Scientist: The target is a carrier domain-containing protein from Cyanobacteriota.

Target sequence: MWQPLKNFVNSLTTYMALSPDMVARQRVNQWLRSRPCLTCDEWYRYHWTPPAVRRPLPKPLIDFTYQQLTDYSGLEIGRVKPSDHLVDDLSFPAVCWFDWSLTLCEDFYETFGLDISEHFDETQLFTCADLVNFLEQQLESRKDEEIREIGG

Starting minibinder sequence: MSKRIEKGAVQASKVLIIESKDPEDAKQNEEVIEIVENSESDEEKYEAIRRLIALYDKIMVDVKEEEIRKRLGKVIDKLKKQ

Modelled complex:
Amino acid sequence: MWQPLKNFVNSLTTYMALSPDMVARQRVNQWLRSRPCLTCDEWYRYHWTPPAVRRPLPKPLIDFTYQQLTDYSGLEIGRVKPSDHLVDDLSFPAVCWFDWSLTLCEDFYETFGLDISEHFDETQLFTCADLVNFLEQQLESRKDEEIREIGG
Amino acid sequence: MSKRIEKGAVQASKVLIIESKDPEDAKQNEEVIEIVENSESDEEKYEAIRRLIALYDKIMVDVKEEEIRKRLGKVIDKLKKQ
């Protein structure tokens, strides 16, 4: 292959591998449009405020998740259900920039003051609910650590 | 070494493998990934990260895509603060 053509093909392939696939974004958003687009407050109430038995998830965490996942993915997050699969349903590897998981850790640290990078492994998080619950567990573990330090 | 730094180093090395025009540079970045993911020695990992930063300076001379430069540059800046 003539070297300038090979260089051009390699550069195009690199850009496509690292940047969001806009066709994938359009396809996933089209799939999502069978559902209502909830506001952040509605999304919290309908999906993350379970009846009764368990303490509700912190609103600031849900606000963070709604806003940041919208920014990273370009998807209409208000249409996303907790059971949606990040890879299989939402195509996160294709719809996000290559650095979305690092950016999440940085934004989480900026917002909540907690470095979660040691435990954050996106390959272990399958659904939107898995991601939200993992983040909540990180905040809860810091709270438990602080209680233990105070002496109980 | 924090997992955030390790993840940043691995991600930066993967981008640089893709951007490399010299197969030797790509091979060195593959070695960085191996060390950061598998070494028991923080000193060995820090040495690998220093090599990564040198490779970044060399490889990114020819990279023109503004958003890739911006995003990778942020990662590299954080690694330099180690």

Colleague: Every structure and binding effect here is predicted by computer, not measured.

Scientist: Is predicted binding lower or higher after Val15→Met/Ile68→Met in the binder?

Colleague: Lower, so the starting design remains the parent sequence. Val15 in helix 1 and Ile68 in helix 4 together cover the target's Tyr15, Leu18, Trp97 and Phe98. Longer, flexible methionines may fit this hydrophobic patch less neatly, but the candidate cannot be placed reliably enough to tell.

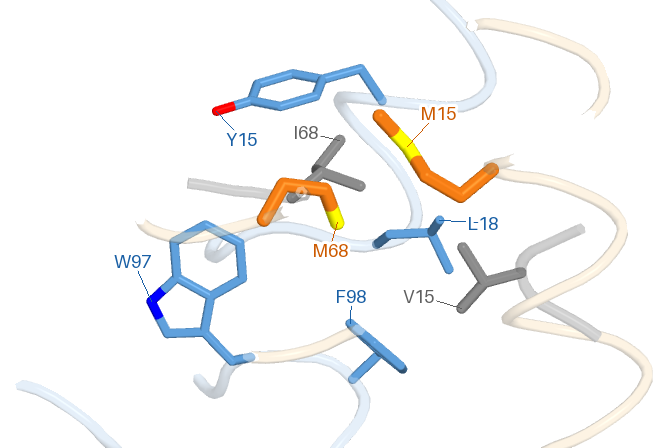
Val15→Met/Ile68→Met, with old side chains gray, new ones orange, and target Tyr15, Leu18, Trp97 and Phe98 blue. Throughout, dashed lines are the polar contacts of just the one model drawn; the discussion ignores those that don't recur across predictions.

Scientist: Could Arg4→Glu/Lys21→Arg give the binder a tighter hold?

Colleague: No, a looser hold is predicted, with no dependable binding position. Arg4 in helix 1 forms a salt bridge with target Asp115, which glutamate might instead repel. The binder's Lys21, in a loop, has no consistent contact to lose.

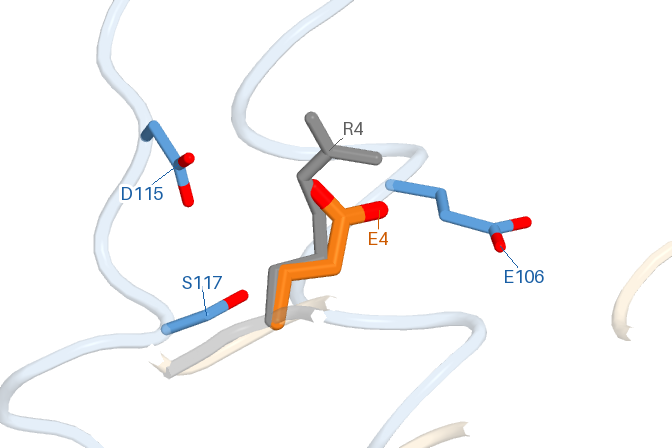
Arg4→Glu overlaid on the parent's pose, with target Glu106, Asp115 and Ser117.

Scientist: Say what Glu65→Asp/Val75→Ile does to the interaction.

Colleague: It greatly tightens the modelled interaction, and this becomes the parent sequence. In helix 4, Val75 only grazes target Leu102, whereas isoleucine, one carbon larger, rests against both Phe98 and Leu102. Loop residue 65 leaves target Tyr15 and just brushes Ser19. The binder also shifts, losing its Arg4 salt bridge and the contact between its Ile18 and target Thr14. Better hydrophobic filling is a plausible cause, though neither substitution is tested alone.

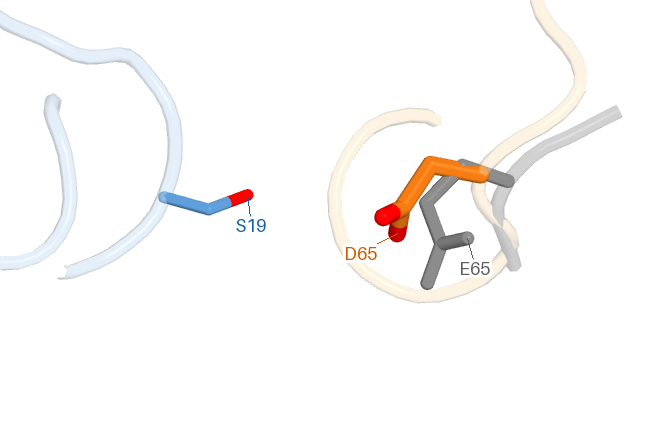
Glu65→Asp near target Ser19, with the old binder overlaid on the new pose.

Scientist: True or false: Asp65→Leu/Arg71→Glu would cost the binder some binding.

Colleague: True, much of the predicted binding is lost, and no clear placement emerges. Arg71 in helix 4 lies against target Trp97 and Phe98 and pairs with Asp99. Reversing its charge probably sets two acids against each other, though the loop leucine may contribute.

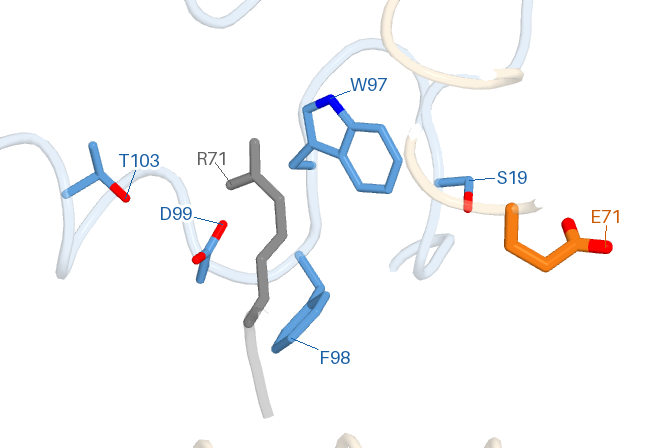
Arg71→Glu on the parent's pose, with target Trp97, Phe98 and Asp99.

Scientist: Does Ser2→Lys/Ile18→Glu reduce how well the binder holds on?

Colleague: Yes, the computed hold is sharply reduced. Ile18 in helix 1 meets target Leu18, and loop residue Ser2 skims target Glu118; neither replacement keeps a regular contact. The binder moves and gains contacts with target Tyr15, which apparently cannot make up for trading a hydrophobic contact for a charge.

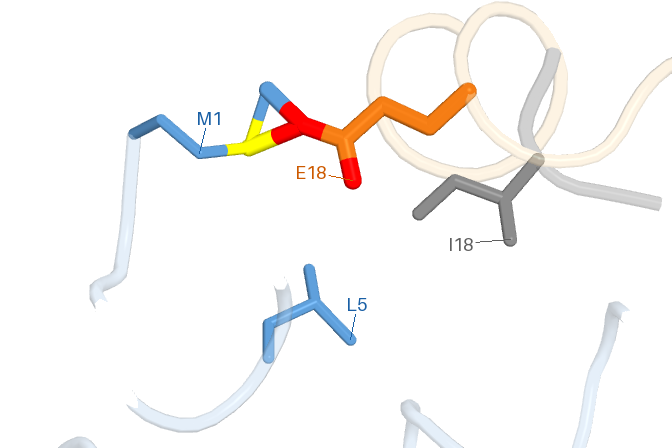
Ile18→Glu with target Met1 and Leu5, the old binder overlaid on the new pose.

Scientist: Is binding lower or higher after Gln11→Lys/Leu72→Lys?

Colleague: Far lower in the prediction, with the binder's position uncertain. Gln11 in helix 1 hydrogen-bonds to the backbone of target Phe98 and leans on Leu102, while Leu72 in helix 4 lightly touches that same Phe98. Two charges may be hard to accommodate beside these nonpolar residues.

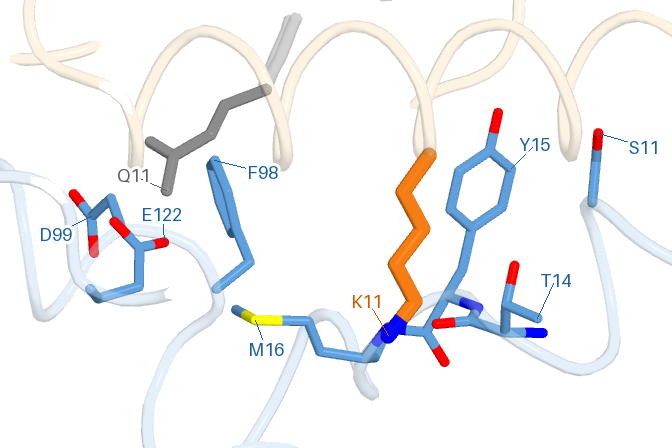
Gln11→Lys on the parent's pose, with target residues including Phe98, Asp99 and Glu122.

Scientist: Could Glu67→Arg/Ile75→Val give a tighter hold?

Colleague: No, a much looser hold is expected, and the complex is poorly defined. Both sit in helix 4. Returning to valine presumably undoes the packing on target Phe98 and Leu102, but the charge reversal beside target Trp97 could also matter.

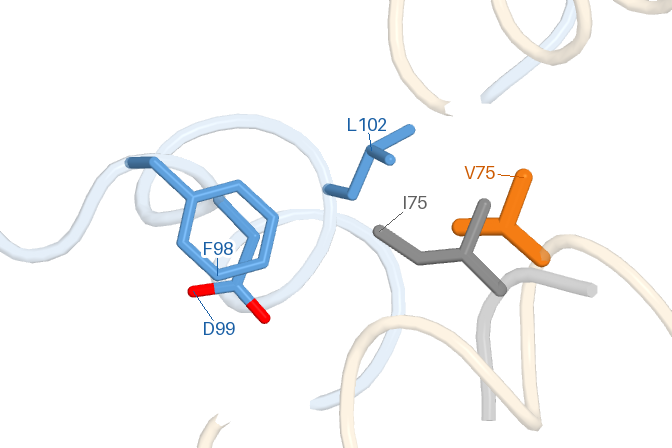
Ile75→Val with target Phe98, Asp99 and Leu102.

Scientist: Say what Val15→Leu/Glu67→Asp does to the interaction.

Colleague: It loosens the predicted interaction severely, leaving no trustworthy pose. Val15 sits against target Leu18 and Phe98, and the binder's Glu67 against target Trp97. Leucine, like methionine earlier, may be too large for position 15, although shortening residue 67 could share the blame.

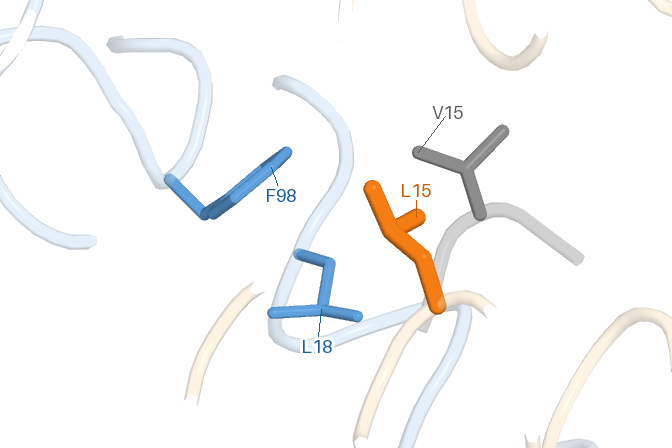
Val15→Leu with target Leu18 and Phe98.

Scientist: True or false: Ile18→Ala/Arg71→Trp would cost some binding.

Colleague: True, the computed loss is large, and the binder finds no convincing position. Alanine probably falls short of target Leu18, which isoleucine reaches. Tryptophan offers a broad ring to the target's aromatic residues but cannot replace arginine's salt bridge to target Asp99.

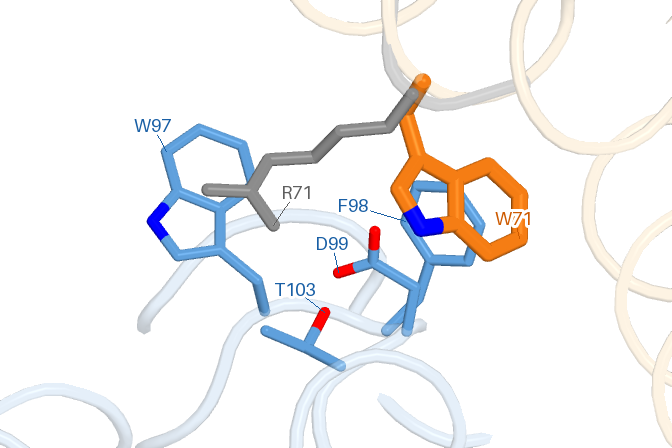
Arg71→Trp on the parent's pose, with target Trp97, Phe98, Asp99 and Thr103.

Scientist: Does Ile17→Val/Lys78→Ala reduce the binder's hold?

Colleague: Yes, the modelled hold is greatly reduced. Residue 17 in helix 1 loses its contact with target Phe8, and residue 78 in helix 4 its salt bridge with target Glu106. The binder shifts, bringing its Ile68 against target Tyr15 and Trp97, but that seems too little to offset the two shortened side chains.

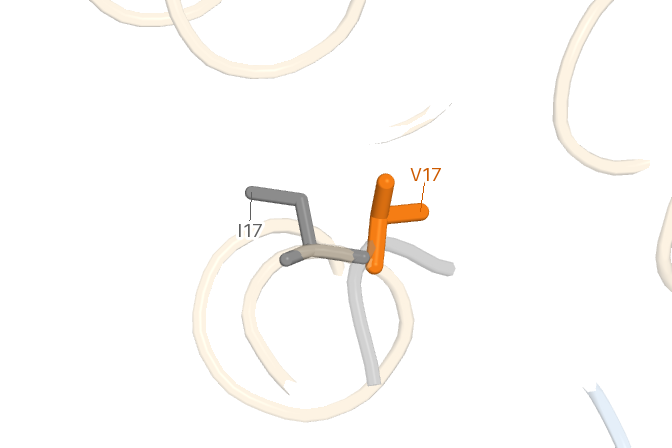
Ile17→Val, the old binder overlaid on the new pose, with no target residue near enough to draw.

Scientist: Is binding lower or higher after Glu30→Asp/Ile75→Phe?

Colleague: It is predicted to be much lower. In the parent sequence, Glu30 in helix 2 contacts target Phe8. Aspartate may not reach as far, and a rigid ring at 75 may crowd target Phe98 and Leu102. Without a reliable structure, both remain guesses.

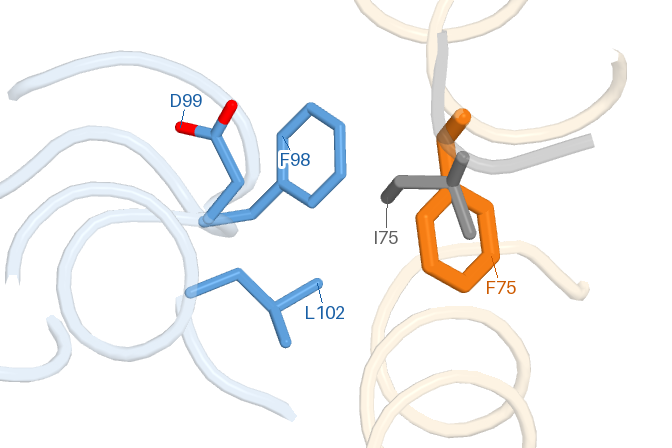
Ile75→Phe on the parent's pose, with target Phe98, Asp99 and Leu102.

Scientist: Could Ser2→Thr/Lys14→Leu tighten the hold?

Colleague: No, the predicted hold is looser. Residue 14 in helix 1 exchanges a faint touch on target Tyr15 for packing against Leu18, residue 2 loses its slight contact with target Glu118, and the binder repositions. These contacts do not readily explain the decline.

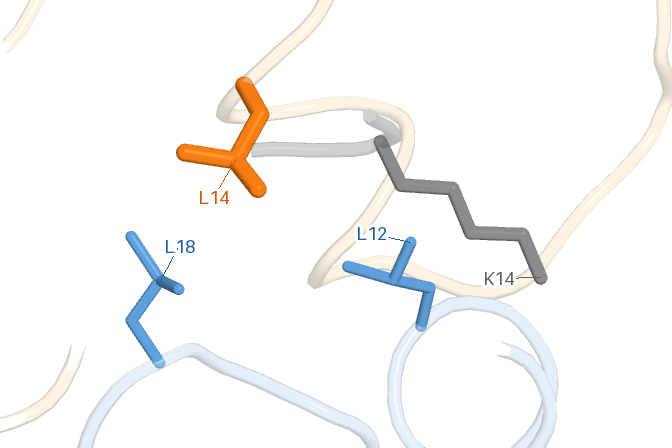
Lys14→Leu with target Leu12 and Leu18, the old binder overlaid on the new pose.

Scientist: Say what Lys3→Leu/Glu19→Ile does to the interaction.

Colleague: Nothing notable; the computed interaction holds, and the parent sequence stays. Both lie in helix 1. Leu3 gives up lysine's salt bridge to target Asp121, but still rests on Glu118 and hydrogen-bonds to it through its own backbone. Residue 19 draws back from target Leu18, and the binder's Gln11 leaves target Leu102. That salt bridge therefore looks dispensable.

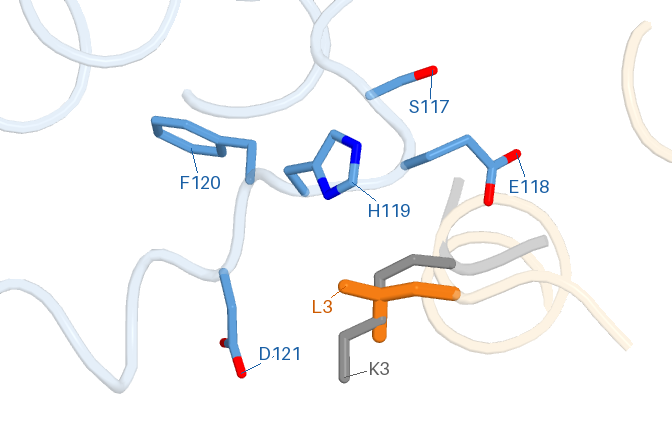
Lys3→Leu with target Ser117 through Asp121.

Scientist: True or false: Gln11→Leu/Asp65→His would cost some binding.

Colleague: False; it gains predicted binding and becomes the parent sequence. Leu11 sacrifices glutamine's hydrogen bond but nestles against target Phe98, Asp99 and Leu102. His65 reaches target Trp97, where aspartate only brushed Ser19. Either substitution could help by covering more of this largely hydrophobic surface.

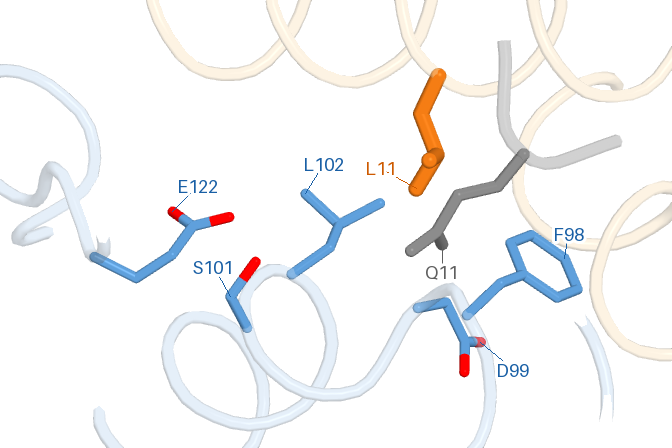
Gln11→Leu with target residues including Phe98, Asp99 and Leu102.

Scientist: Does Arg71→Gln/Lys78→Arg reduce how well the binder holds on?

Colleague: Yes, the expected hold falls steeply. Gln71 still touches target Trp97 and Phe98 but loses the salt bridge to Asp99, whereas Arg78 preserves the one to target Glu106. As the binder shifts, its Arg4 meets target Glu106 and its His65 leaves target Trp97. The missing charge at 71 is the likeliest cause.

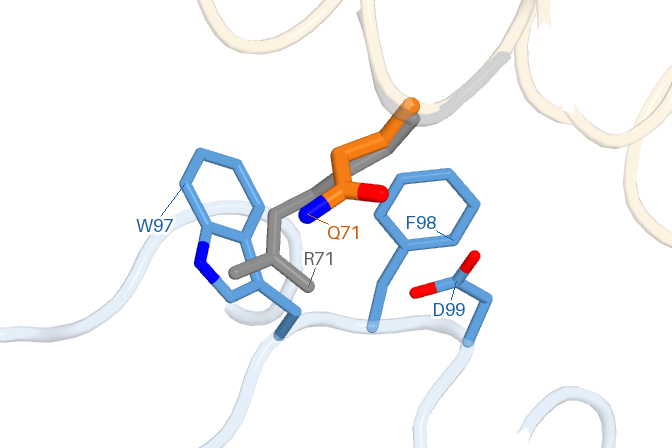
Arg71→Gln with target Trp97, Phe98 and Asp99, the old binder overlaid on the new pose.

Scientist: Is binding lower or higher after Lys3→His/Glu19→Leu?

Colleague: Higher, by prediction, and both substitutions enter the parent sequence. Glu19 hardly reaches target Leu18, but leucine lies against both Tyr15 and Leu18, plausibly a better chemical match. His3 keeps the backbone hydrogen bond to target Glu118 while leaving Ser117.

Other changes may contribute. The binder's Ser2 gains a hydrogen bond to target Glu118, its Val63 meets target Tyr15, and its Lys7 trades a hydrogen bond to target Ser117 for a salt bridge with Glu122. Its His65 loses contact with target Trp97.

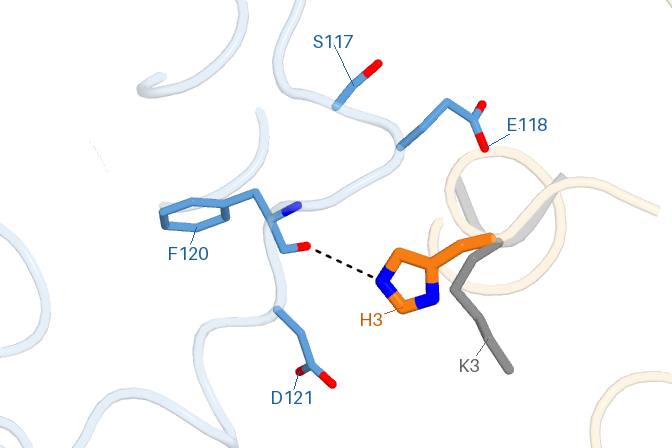
Lys3→His with target Ser117, Glu118, Phe120 and Asp121, the old binder overlaid on the new pose.

Scientist: Could Leu11→Ala/Glu67→Asp give a tighter hold?

Colleague: No, the modelled hold is looser. Ala11 loses all of leucine's packing. Asp67 stays on target Trp97 and adds a hydrogen bond to Tyr15, and the binder's His65 bonds to target Ser11, but its Leu19, Val63 and Lys64 all let go of Tyr15. The new polar contacts apparently do not repay those losses.

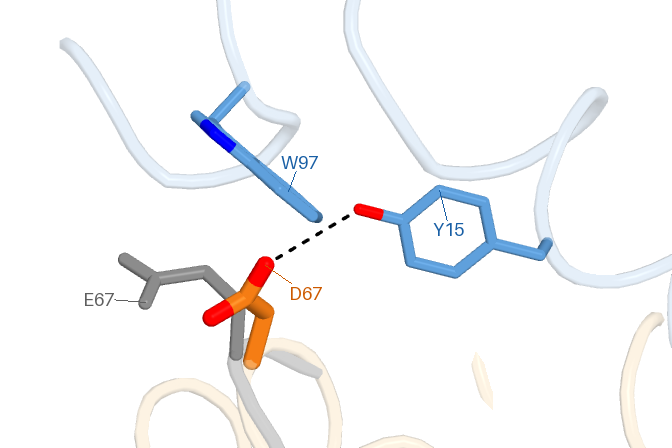
Glu67→Asp with target Tyr15 and Trp97.

Scientist: Say what Leu19→Met/Arg71→Lys does to the interaction.

Colleague: It loosens the predicted interaction. Lys71 keeps arginine's partners, including the salt bridge to target Asp99. Met19 leaves target Tyr15 and Leu18 for Thr14, which the binder's Ile18 now also touches, and its Val63 and Lys64 lose Tyr15. Uncovering that tyrosine may explain the decline, while the retained charge may be why it is milder than with other substitutions at 71.

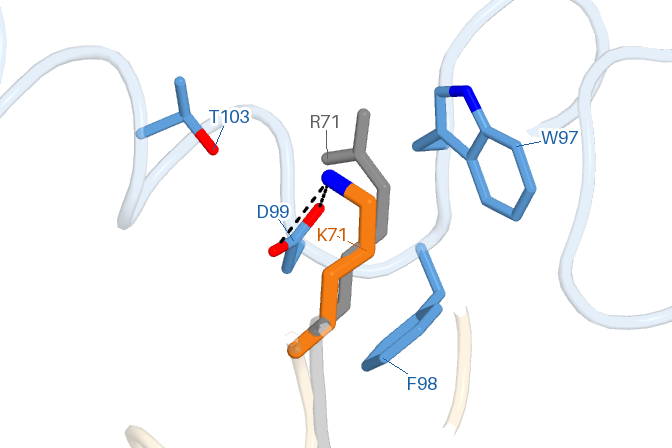
Arg71→Lys with target Trp97, Phe98, Asp99 and Thr103.

Scientist: Which candidate is best overall?

Colleague: The one carrying Lys3→His/Gln11→Leu/Glu19→Leu/Glu65→His/Val75→Ile relative to the start. Its predicted binding is far better than the starting design's, and its interface is modelled with confidence.

Final sequence: MSHRIEKGAVLASKVLIILSKDPEDAKQNEEVIEIVENSESDEEKYEAIRRLIALYDKIMVDVKHEEIRKRLGKIIDKLKKQ

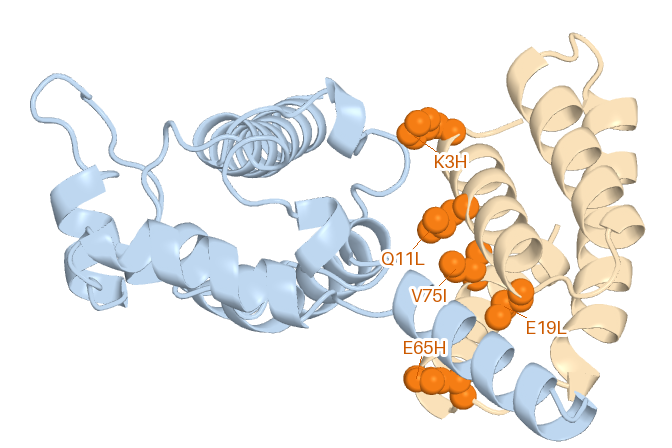
The final complex, with the target pale blue, the binder pale orange, and side chains that differ from the start as orange spheres.

Scientist: What does this target want from a binder?

Colleague: The predictions favor aliphatic side chains from helices 1 and 4 over the target's Tyr15, Leu18, Phe98 and Leu102. On the binder, that means leucine at 11 and 19, valine at 15, and isoleucine at 18, 68 and 75, with loop residues 63 to 65 helping to cover target Tyr15.

Around that patch, they favor positive charges facing the target's acids. Binder Arg71 stands out, pairing with target Asp99 while lying against Trp97 and Phe98. Binder Lys7 pairs with target Glu122, and a helix 4 lysine with target Glu106: Lys78 in earlier designs, Lys74 in the final one. Binder position 3, which bonds through its backbone, appears more tolerant.

They disfavor removing the positive charge at binder position 71, putting charges at 11 or 18, trimming contact residues to alanine, and enlarging Val15 or making Ile75 aromatic. Candidates that replace the binder's Glu67, beside target Trp97, also fare worse. Because every candidate changes two residues, each single-position preference remains an inference.